A binder for this site on the DUF1232 domain-containing protein from a Flammeovirgaceae bacterium faces a mixed chemical problem. The surface is largely helical, and its hydrophobic side chains lie close to lysines, arginines and asparagines, whose charged and polar groups need either water or a suitable partner.

The target sequence is: MNKSVLKIFRKANRILKQQSQVNELLRKAAQKLQKLKGSNKQINELIEYVQLFLKMIKKSFIGEYNSFSNKTLLSLVFGLLYFVTPMDLVPDFIPLLGFSDDLSIIYFIVKNFKSDIEAFKIWELNQRSMS

The starting antibody Fv is: VH: QVQLQESGAELVRPGASVKLSCKASGYPSTGDFTNWVKQRPGQGLEWIGNIYPENGFTNYNQKFKDKATLTVDKSSNTAYIQLSSPTSEDSAVYYCTRLTDDDDYWGQGTTLTVSA VL: DIQLTQSPALMSASPGEKVTMTCSASSSVRHIYWYQQKPRSSPKPWIYLDPMLNSGVPARFSGSGSGTSYSLTISSMEAEDAATYYCQQDFFFLSTFGGGTKLELK

Predicted complex (target, then binder):
């Protein structure tokens, strides 16, 4: 495993243990997201998935959605942390192409946690139809 | 300095479940992934999967997801691999490895022989 | 999943010869690691991403490449270099090894 990935994963584990750090991560991710201007398919997909991850983590932490495993929640936090981590703050971090690197981690998480993501989307649709 | 001590050689019958162990010492950390690697005689290295001892976060090579189960006992800093329904194709040397901040450590390997 | 193909599977070299072996990835990868393995021994980490050699690795070894094509070079073969060499890549939490190149002393 790449040492930079391991360092980000260790930090994600620490963040998950403290709600104030989770809230800060969500704020940082939302800020970076606001600076992205969707003009092509790849950027639009990144924006959509990051927004989804923010929502999944928030709904879990406020108690509205409780069906995520700890593995899934940790992976979402890892993905957002990777998204917000500047390349110059991790000396042995080897950068890929800018947003395509961020998209690679997002697709990796989506592929490996597809059933949990789909279950959340179904739950969210049912909540909107309940009025 | 990390040392990885793997369990001794095993001879099992086909279908009899087997569990191999890897104990880390010299640096009692749960903050490093333990990986498992298979090597059949005359063949290359195959990555099986890994596990994070602190919380049991586990990843598998798709080839092995129905064959191998990775677990940990973090109090003893010991990782395990359990092989279900062993066949002769599971006869191999099984290595455990750890990546630390300093280096990549390998155990001595455990030879598993599945009798015909 | 990313597959690594090593070439050649088997090669021989006389002392003093330059040796080059390759590791090809099915898609672009960030890192290639190299391992040396001698009979009845566990693999040893050998080359961490170009140009970094692991501790104790002789300076005659070098790694190079990018994208899908990587190589390990020995500038001048020595008898102790006879071994099997494996490449490895990591993609986040997942990993893949190449099939290996067995290098024999001619």
């Amino acid at each position: 495993m790449n040492k930079s990935v391991l360092k980000i994963f260790r930090k994600a584990n620490r963040i998950l243990k403290q709600q104030s750090q989770v809230n800060e991560l969500l704020r940082k991710a939302a800020q970076k997201l606001q600076k992205l201007k969707g003009s092509n398919k790849q950027i639009n997909e990144l924006i959509e998935y990051v927004q989804l991850f923010l929502k999944m983590i928030k709904k879990s932490f406020i108690g509205e959605y409780n069906s995520f495993s700890n593995k899934t929640l940790l992976s979402l936090v890892f993905g957002l942390l990777y998204f917000v981590t500047p390349m110059d703050l991790v000396p042995d971090f080897i950068p890929l192409l800018g947003f395509s690197d961020d998209l690679s981690i997002i697709y990796f998480i989506v592929k490996n946690f597809k059933s949990d993501i789909e279950a959340f989307k179904i739950w969210e649709l049912n909540q909107r139809s309940m009025s | 300095q990390v040392q990885l001590q793997e369990s001794g050689a095993e001879l099992v019958r086909p279908g009899a479940s087997v569990k191999l162990s890897c104990k880390a010492s010299g640096y009692p950390s749960t903050g490093d992934f333990t990986n498992w690697v298979k090597q059949r005689p005359g063949q290359g290295l195959e990555w099986i999967g890994n596990i994070y001892p602190e919380n049991g976060f586990t990843n598998y090579n798709q080839k092995f997801k129905d064959k191998a189960t990775l677990t940990v006992d973090k109090s003893s800093n010991t990782a395990y691999i359990q092989l279900s329904s062993p066949t002769s194709e599971d006869s191999a040397v099984y290595y455990c490895t750890r990546l630390t901040d300093d280096d990549d450590y390998w155990g001595q390997g455990t030879t598993l022989t599945v009798s015909a | 999943d990313i597959q690594l193909t090593q070439s050649p599977a088997l090669m021989s070299a006389s002392p003093g010869e330059k040796v080059t072996m390759t590791c090809s990835a099915s898609s672009s990868v960030r890192h290639i690691y190299w391992y040396q393995q001698k009979p009845r021994s566990s693999p040893k980490p050998w080359i961490y991403l170009d140009p970094m050699l692991n501790s104790g690795v002789p300076a005659r070894f070098s790694g190079s490449g990018s994208g899908t094509s990587y190589s390990l070079t020995i500038s001048s073969m020595e008898a102790e270099d006879a071994a099997t060499y494996y490449c490895q890549q990591d993609f986040f939490f997942l990993s893949t090894f190449g099939g290996g190149t067995k290098l024999e002393l001619k």

Every structure here is computed, and every gain, loss or tie is an estimate rather than a measurement. Binder residues carry H: for the heavy chain or L: for the light chain, numbered sequentially along each, and target residues have no prefix. Each design is made from, and compared with, the best one so far, called the parent.

The first design has lysine in place of H:Tyr52, a CDR-H2 residue that packs against Phe9. It is predicted to underperform the parent by a wide margin. The complex has no reliable pose, so the lysine's contacts are unknown. A flexible, positive side chain is probably a poor substitute for a ring beside Phe9, particularly with Arg10 nearby.

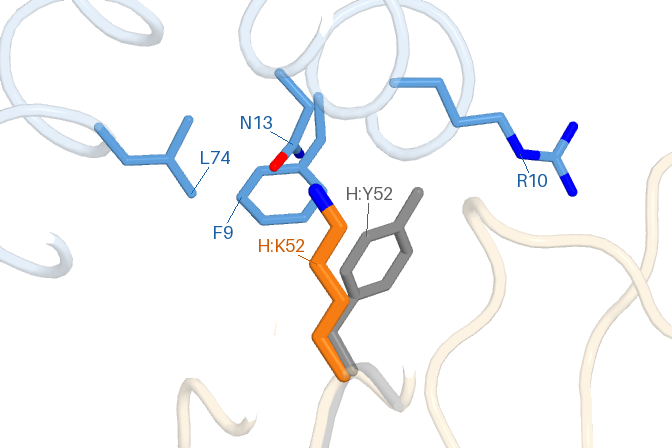
Lysine in place of H:Tyr52, laid onto the parent's pose near Phe9, Arg10, Asn13 and Leu74, with the old side chain gray, the new one orange and target residues blue. In every panel, a dashed line is a polar contact in that particular model; the text goes by what most predictions agree on, which may be fewer bonds.

In CDR-H3, glutamate goes in place of H:Asp101, which forms a salt bridge with Arg10 and a backbone hydrogen bond to Lys3. The mutation leaves the binder's predicted hold about as it was. Glutamate keeps both interactions and also packs against Arg10, while H:Leu99 loses contact with Lys3. Either acid seems able to serve here, and the parent keeps aspartate.

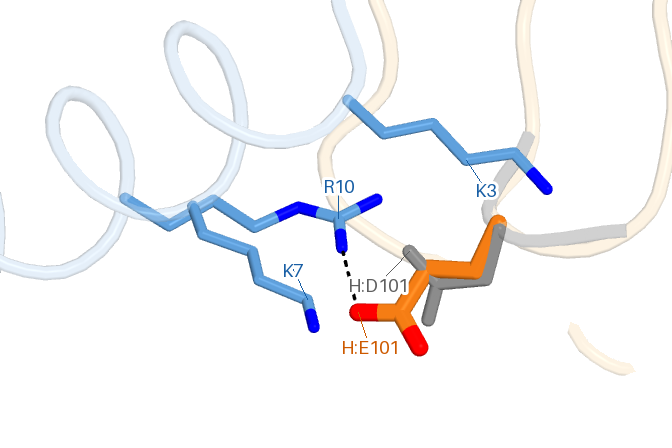
Glutamate in place of H:Asp101, with Lys3, Lys7 and Arg10.

Next comes threonine in place of L:Asp90, a CDR-L3 residue that rests against Met1 and hydrogen-bonds to the backbone of Met1 and Asn2. The computed effect on binding is favorable, and this design becomes the parent. Threonine retains the packing on Met1 without the hydrogen bonds. Those bonds may not have repaid the cost of stripping water from a carboxylate, a cost that is lower for a neutral side chain.

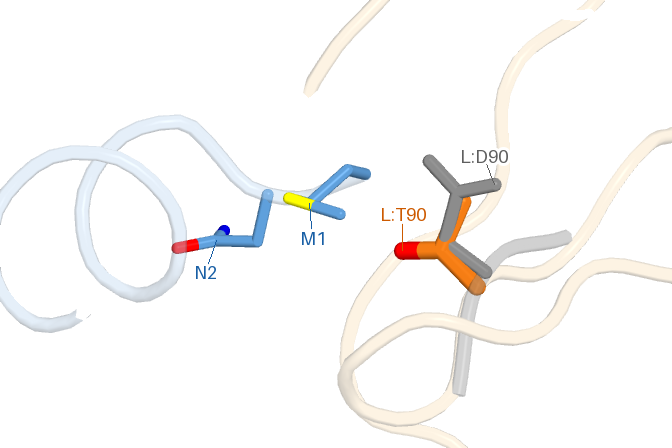
Threonine in place of L:Asp90, with Met1 and Asn2.

Leucine in place of H:Phe57 changes a CDR-H2 residue that packs against Phe9, Lys71 and Leu74. Against the parent, it likely loses heavily on binding. The model yields no dependable pose. Since leucine is also hydrophobic, the position probably needs the breadth and flat shape of the ring as well.

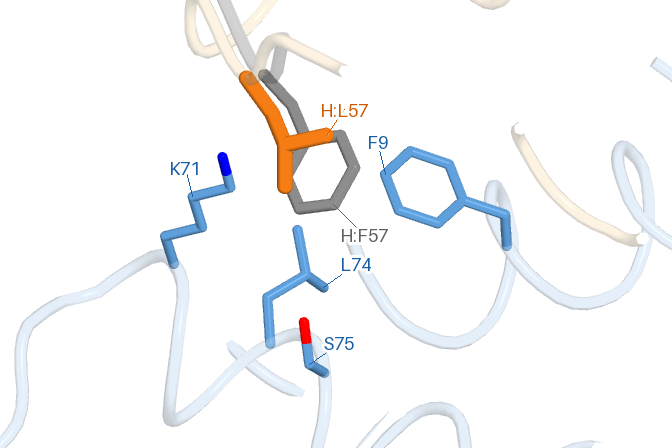
Leucine in place of H:Phe57, with Phe9, Lys71, Leu74 and Ser75.

Another design has glycine in place of H:Tyr52, removing the side chain that lies against Phe9. With this mutation, the binder is expected to bind much worse. Its placement on the target is uncertain. Glycine brings no charge, so this result suggests that losing the ring is costly in itself, though added loop flexibility may contribute.

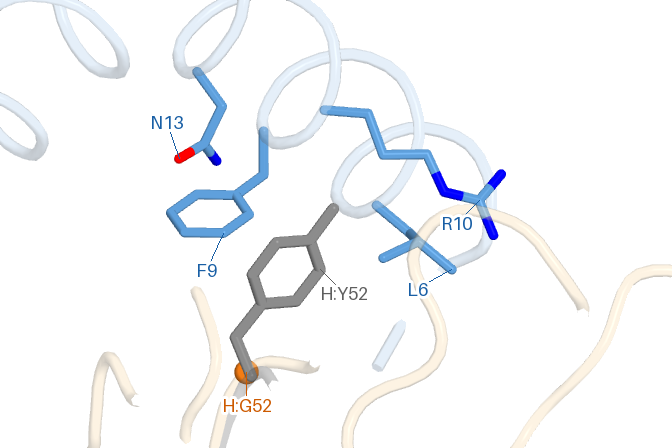
Glycine in place of H:Tyr52, laid onto the parent's pose near Leu6, Phe9, Arg10 and Asn13.

Glutamate in place of H:Phe57 puts an acid where the ring meets Phe9, Lys71 and Leu74. Its predicted standing is far below the parent's. No trustworthy pose emerges. Glutamate could in principle pair with Lys71, but like leucine it presumably cannot replace the ring's packing across Phe9 and Leu74.

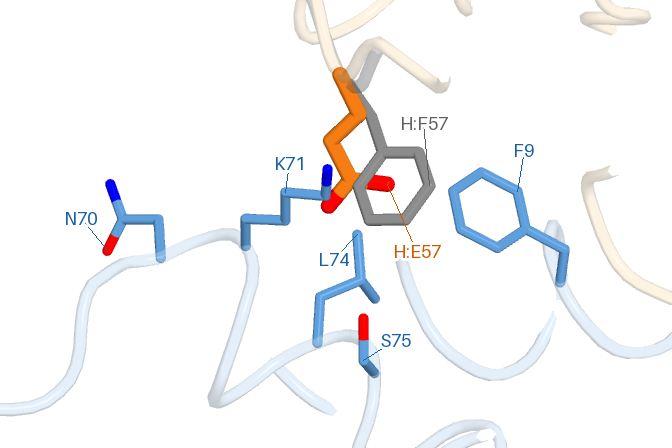
Glutamate in place of H:Phe57, laid onto the parent's pose near Phe9, Lys71 and Leu74.

Lysine in place of H:Tyr52, the neighbor of Phe9, is now tried on the parent that carries L:Thr90. It leaves the modelled hold much looser. The pose is again unresolved, and the light-chain improvement evidently does not make up for the missing ring.

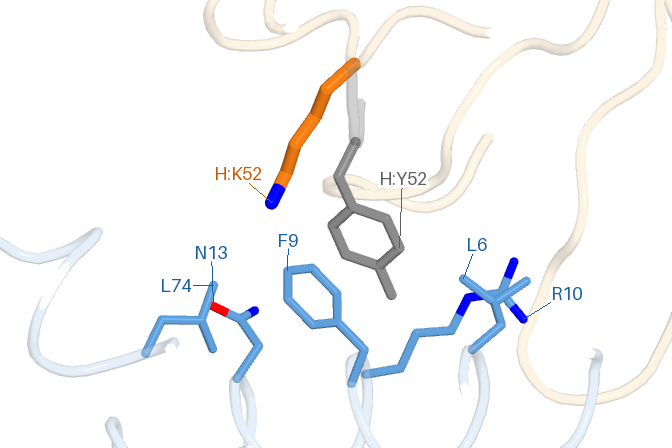
Lysine in place of H:Tyr52, with Leu6, Phe9, Arg10, Asn13 and Leu74.

In CDR-L3, tyrosine goes in place of L:Leu94, which leans on Phe108. The predicted effect on binding is neutral. Tyrosine packs against the same residue and finds no other partner. The position appears to have room for a ring without gaining from one, and leucine stays.

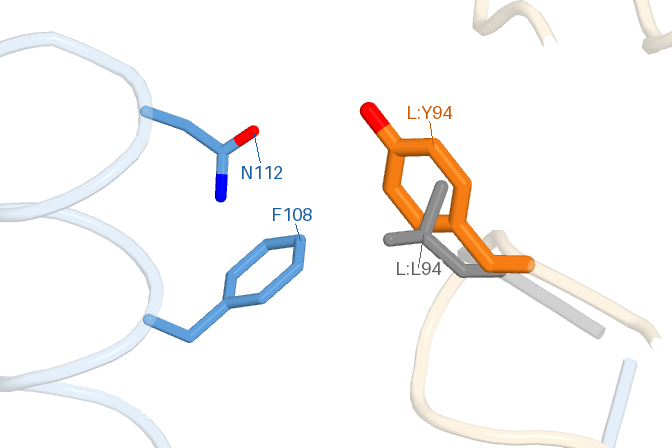
Tyrosine in place of L:Leu94, with Phe108 and Asn112.

The next mutation is glutamate in place of H:Asn59, a CDR-H2 residue that only grazes Lys71. Against the parent, it likely loses on binding by a large margin. Yet the glutamate forms a salt bridge with Lys71, so the contacts do not explain the result. One possibility is that desolvating the acid here costs more than the ion pair returns.

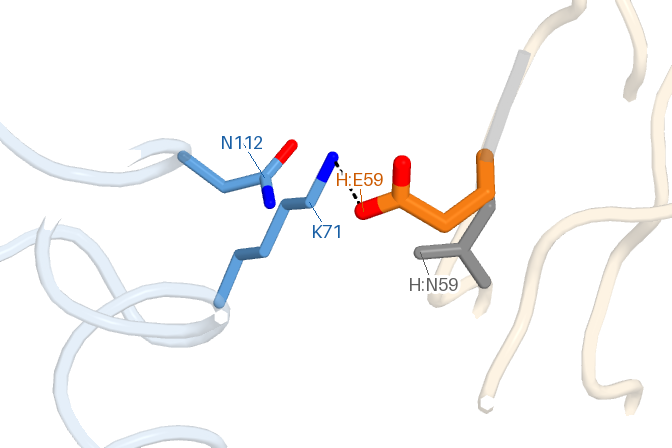
Glutamate in place of H:Asn59, with Lys71 and Asn112.

Serine in place of L:Thr90 removes a methyl group from the residue that packs on Met1. The binder is then expected to bind about equally well. Serine still touches Met1 and adds a hydrogen bond to its backbone. Taken with the aspartate result, this suggests that being small and uncharged matters more here than hydrogen bonding. Threonine is retained.

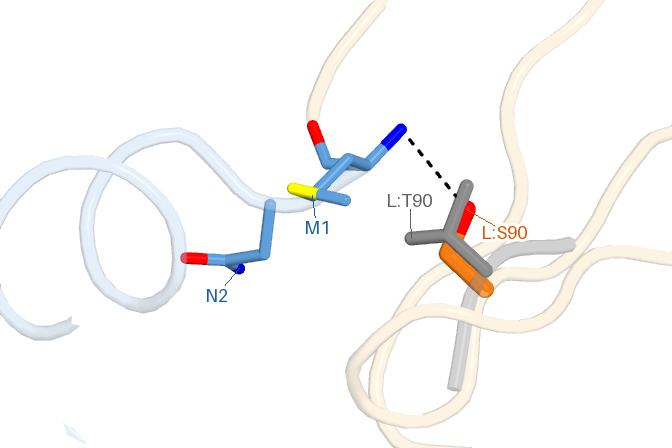
Serine in place of L:Thr90, with Met1 and Asn2.

In CDR-H1, glutamate goes in place of H:Gly31, which makes a backbone hydrogen bond to Arg10. This design is predicted to outperform the parent and takes over that role. The hydrogen bond survives, and the new side chain packs along Arg10 and forms a salt bridge with Arg14. Elsewhere, H:Glu54 gains a hydrogen bond to Asn13. The benefit plausibly comes from engaging another arginine without giving up an existing interaction.

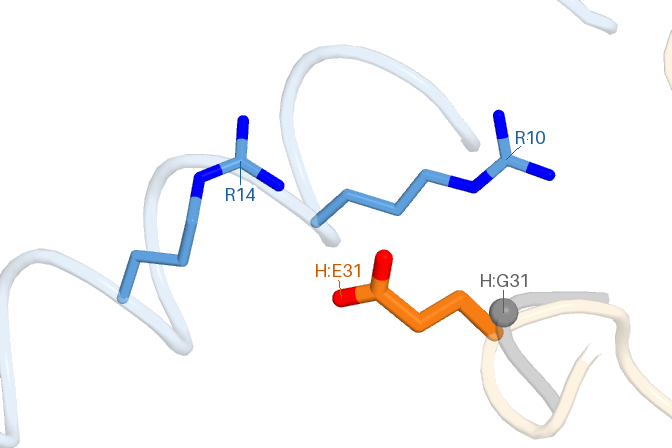
Glutamate in place of H:Gly31, with Arg10 and Arg14.

Aspartate in place of L:His31 alters a CDR-L1 residue that hydrogen-bonds to Asn2 in the starting design but has no stable target contact in the parent. The computed hold remains about as it was. Aspartate packs against Asn2 and hydrogen-bonds to it, while H:Leu99 loses its packing on Lys3. The changes may offset each other, or both may be minor. Histidine stays.

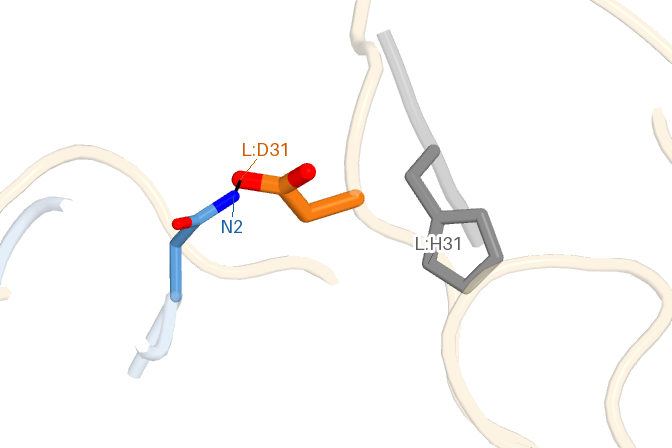
Aspartate in place of L:His31, with Asn2.

Phenylalanine in place of H:Tyr52 takes the hydroxyl off the ring that contacts Phe9. The effect on predicted binding is neutral, so the parent is unchanged. Phenylalanine packs against both Phe9 and Arg10. Alongside the lysine and glycine results, this points to the aromatic ring as the important feature, with the hydroxyl dispensable.

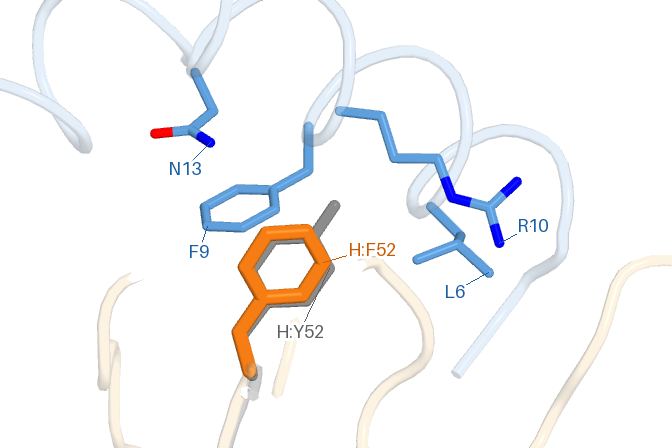
Phenylalanine in place of H:Tyr52, with Leu6, Phe9, Arg10 and Asn13.

Serine then goes in place of L:Arg30 in CDR-L1. The arginine forms a salt bridge with the target's Asp101 in the starting design, but only brushes Leu97 in the parent. Against that parent, the design likely ties on binding. Serine rests against Leu96. With such different side chains performing alike, this loop contact probably contributes little, and arginine is kept.

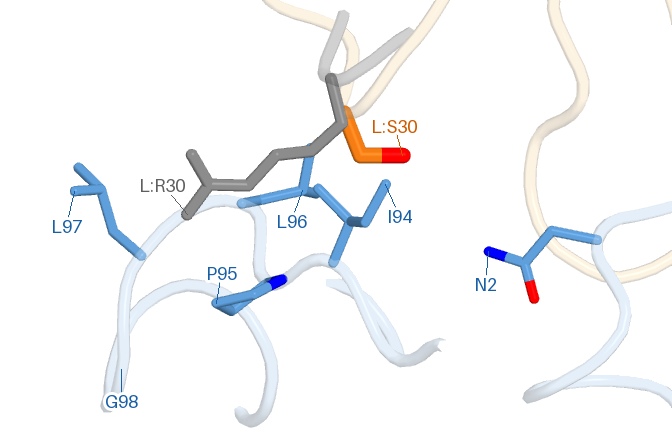
Serine in place of L:Arg30, with Asn2 and the target loop from Ile94 to Gly98.

Back in CDR-H2, serine goes in place of H:Asn55, which hydrogen-bonds to Asn13. The binder is expected to bind worse as a result. Serine keeps a hydrogen bond to Asn13, and H:Tyr52 gains packing on Arg10 and Asn13, but H:Glu54 loses its own bond to Asn13. The shorter side chain may rearrange this polar cluster unfavorably, although the contacts alone do not settle the cause.

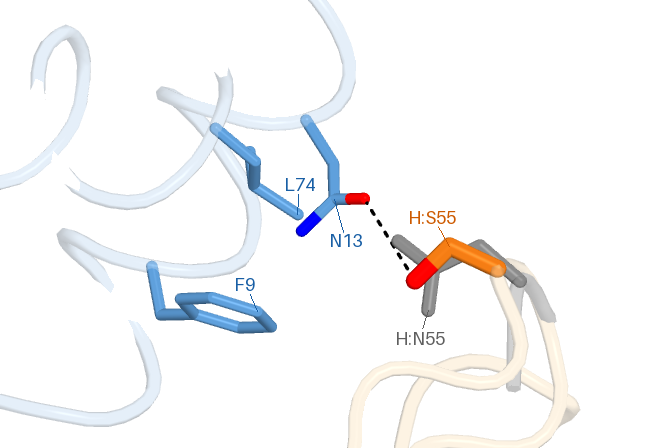
Serine in place of H:Asn55, with Phe9, Asn13 and Leu74.

Tyrosine in place of L:Phe93 adds a hydroxyl to a CDR-L3 ring that sits among Met1, Phe9, Phe78 and Phe108. In the predictions, it underperforms the parent severely. Tyrosine retains only the contact with Phe108, while H:Leu99 newly touches Asn2 and L:Leu49 touches Asp92. The hydrophobic pocket probably cannot accommodate the hydroxyl, so the ring is displaced and the binder shifts.

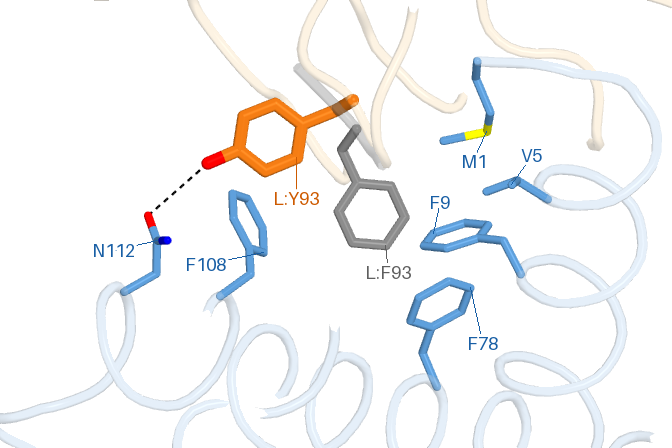
Tyrosine in place of L:Phe93, with Met1, Val5, Phe9, Phe78 and Phe108.

Isoleucine in place of H:Glu54 removes a CDR-H2 acid that forms a salt bridge with Lys17 and a hydrogen bond to Asn13. It leaves the predicted hold looser. Isoleucine makes no lasting contact with the target, presumably because a hydrocarbon side chain has little to offer these polar partners.

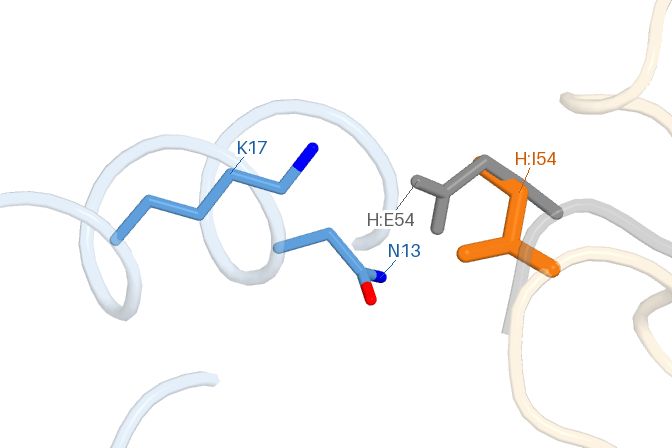
Isoleucine in place of H:Glu54, with Asn13 and Lys17.

The best design overall carries threonine in place of L:Asp90 and glutamate in place of H:Gly31. It is predicted to bind far better than the starting design, and its interface is modelled with confidence.

Its sequences are: VH: QVQLQESGAELVRPGASVKLSCKASGYPSTEDFTNWVKQRPGQGLEWIGNIYPENGFTNYNQKFKDKATLTVDKSSNTAYIQLSSPTSEDSAVYYCTRLTDDDDYWGQGTTLTVSA VL: DIQLTQSPALMSASPGEKVTMTCSASSSVRHIYWYQQKPRSSPKPWIYLDPMLNSGVPARFSGSGSGTSYSLTISSMEAEDAATYYCQQTFFFLSTFGGGTKLELK

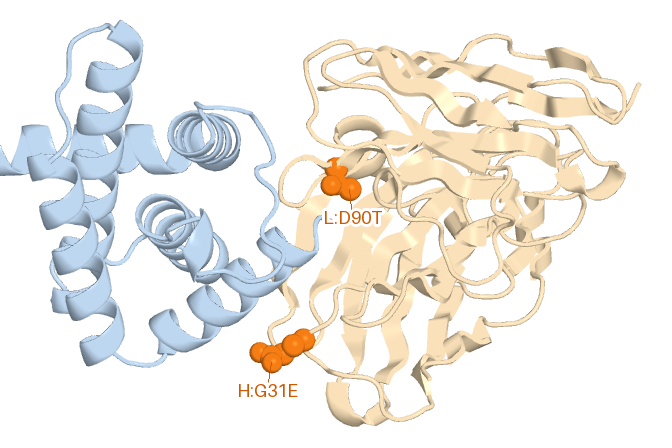
The final complex, with the target pale blue, the binder pale orange and the side chains that differ from the start as orange spheres.

For this target, the predictions favor an aromatic core around Phe9 and the neighboring hydrophobic surface. They call for tyrosine or phenylalanine at H:52, phenylalanine at H:57 against Phe9 and Leu74, and phenylalanine at L:93 among Met1, Phe9, Phe78 and Phe108. H:Phe33, L:Phe91 and L:Phe92 extend this packing, although their contributions are untested. Beside Met1, a small neutral residue, threonine or serine, suits L:90.

Along the target's first helix, the predictions favor well-placed acids: glutamate at H:31 for Arg14, glutamate at H:54 for Lys17, and either aspartate or glutamate at H:101 for Arg10, which also pairs with the untested H:Asp32. Asparagine is preferred to serine at H:55, opposite Asn13. L:30, L:31 and L:94 tolerate the alternatives tried.

The predictions argue against removing the rings at H:52 or H:57, adding a hydroxyl at L:93, or putting a hydrophobic residue at H:54. They also disfavor aspartate at L:90 and glutamate at H:59, where a hydrogen bond or salt bridge appears in the model but the neutral residue is still expected to bind better.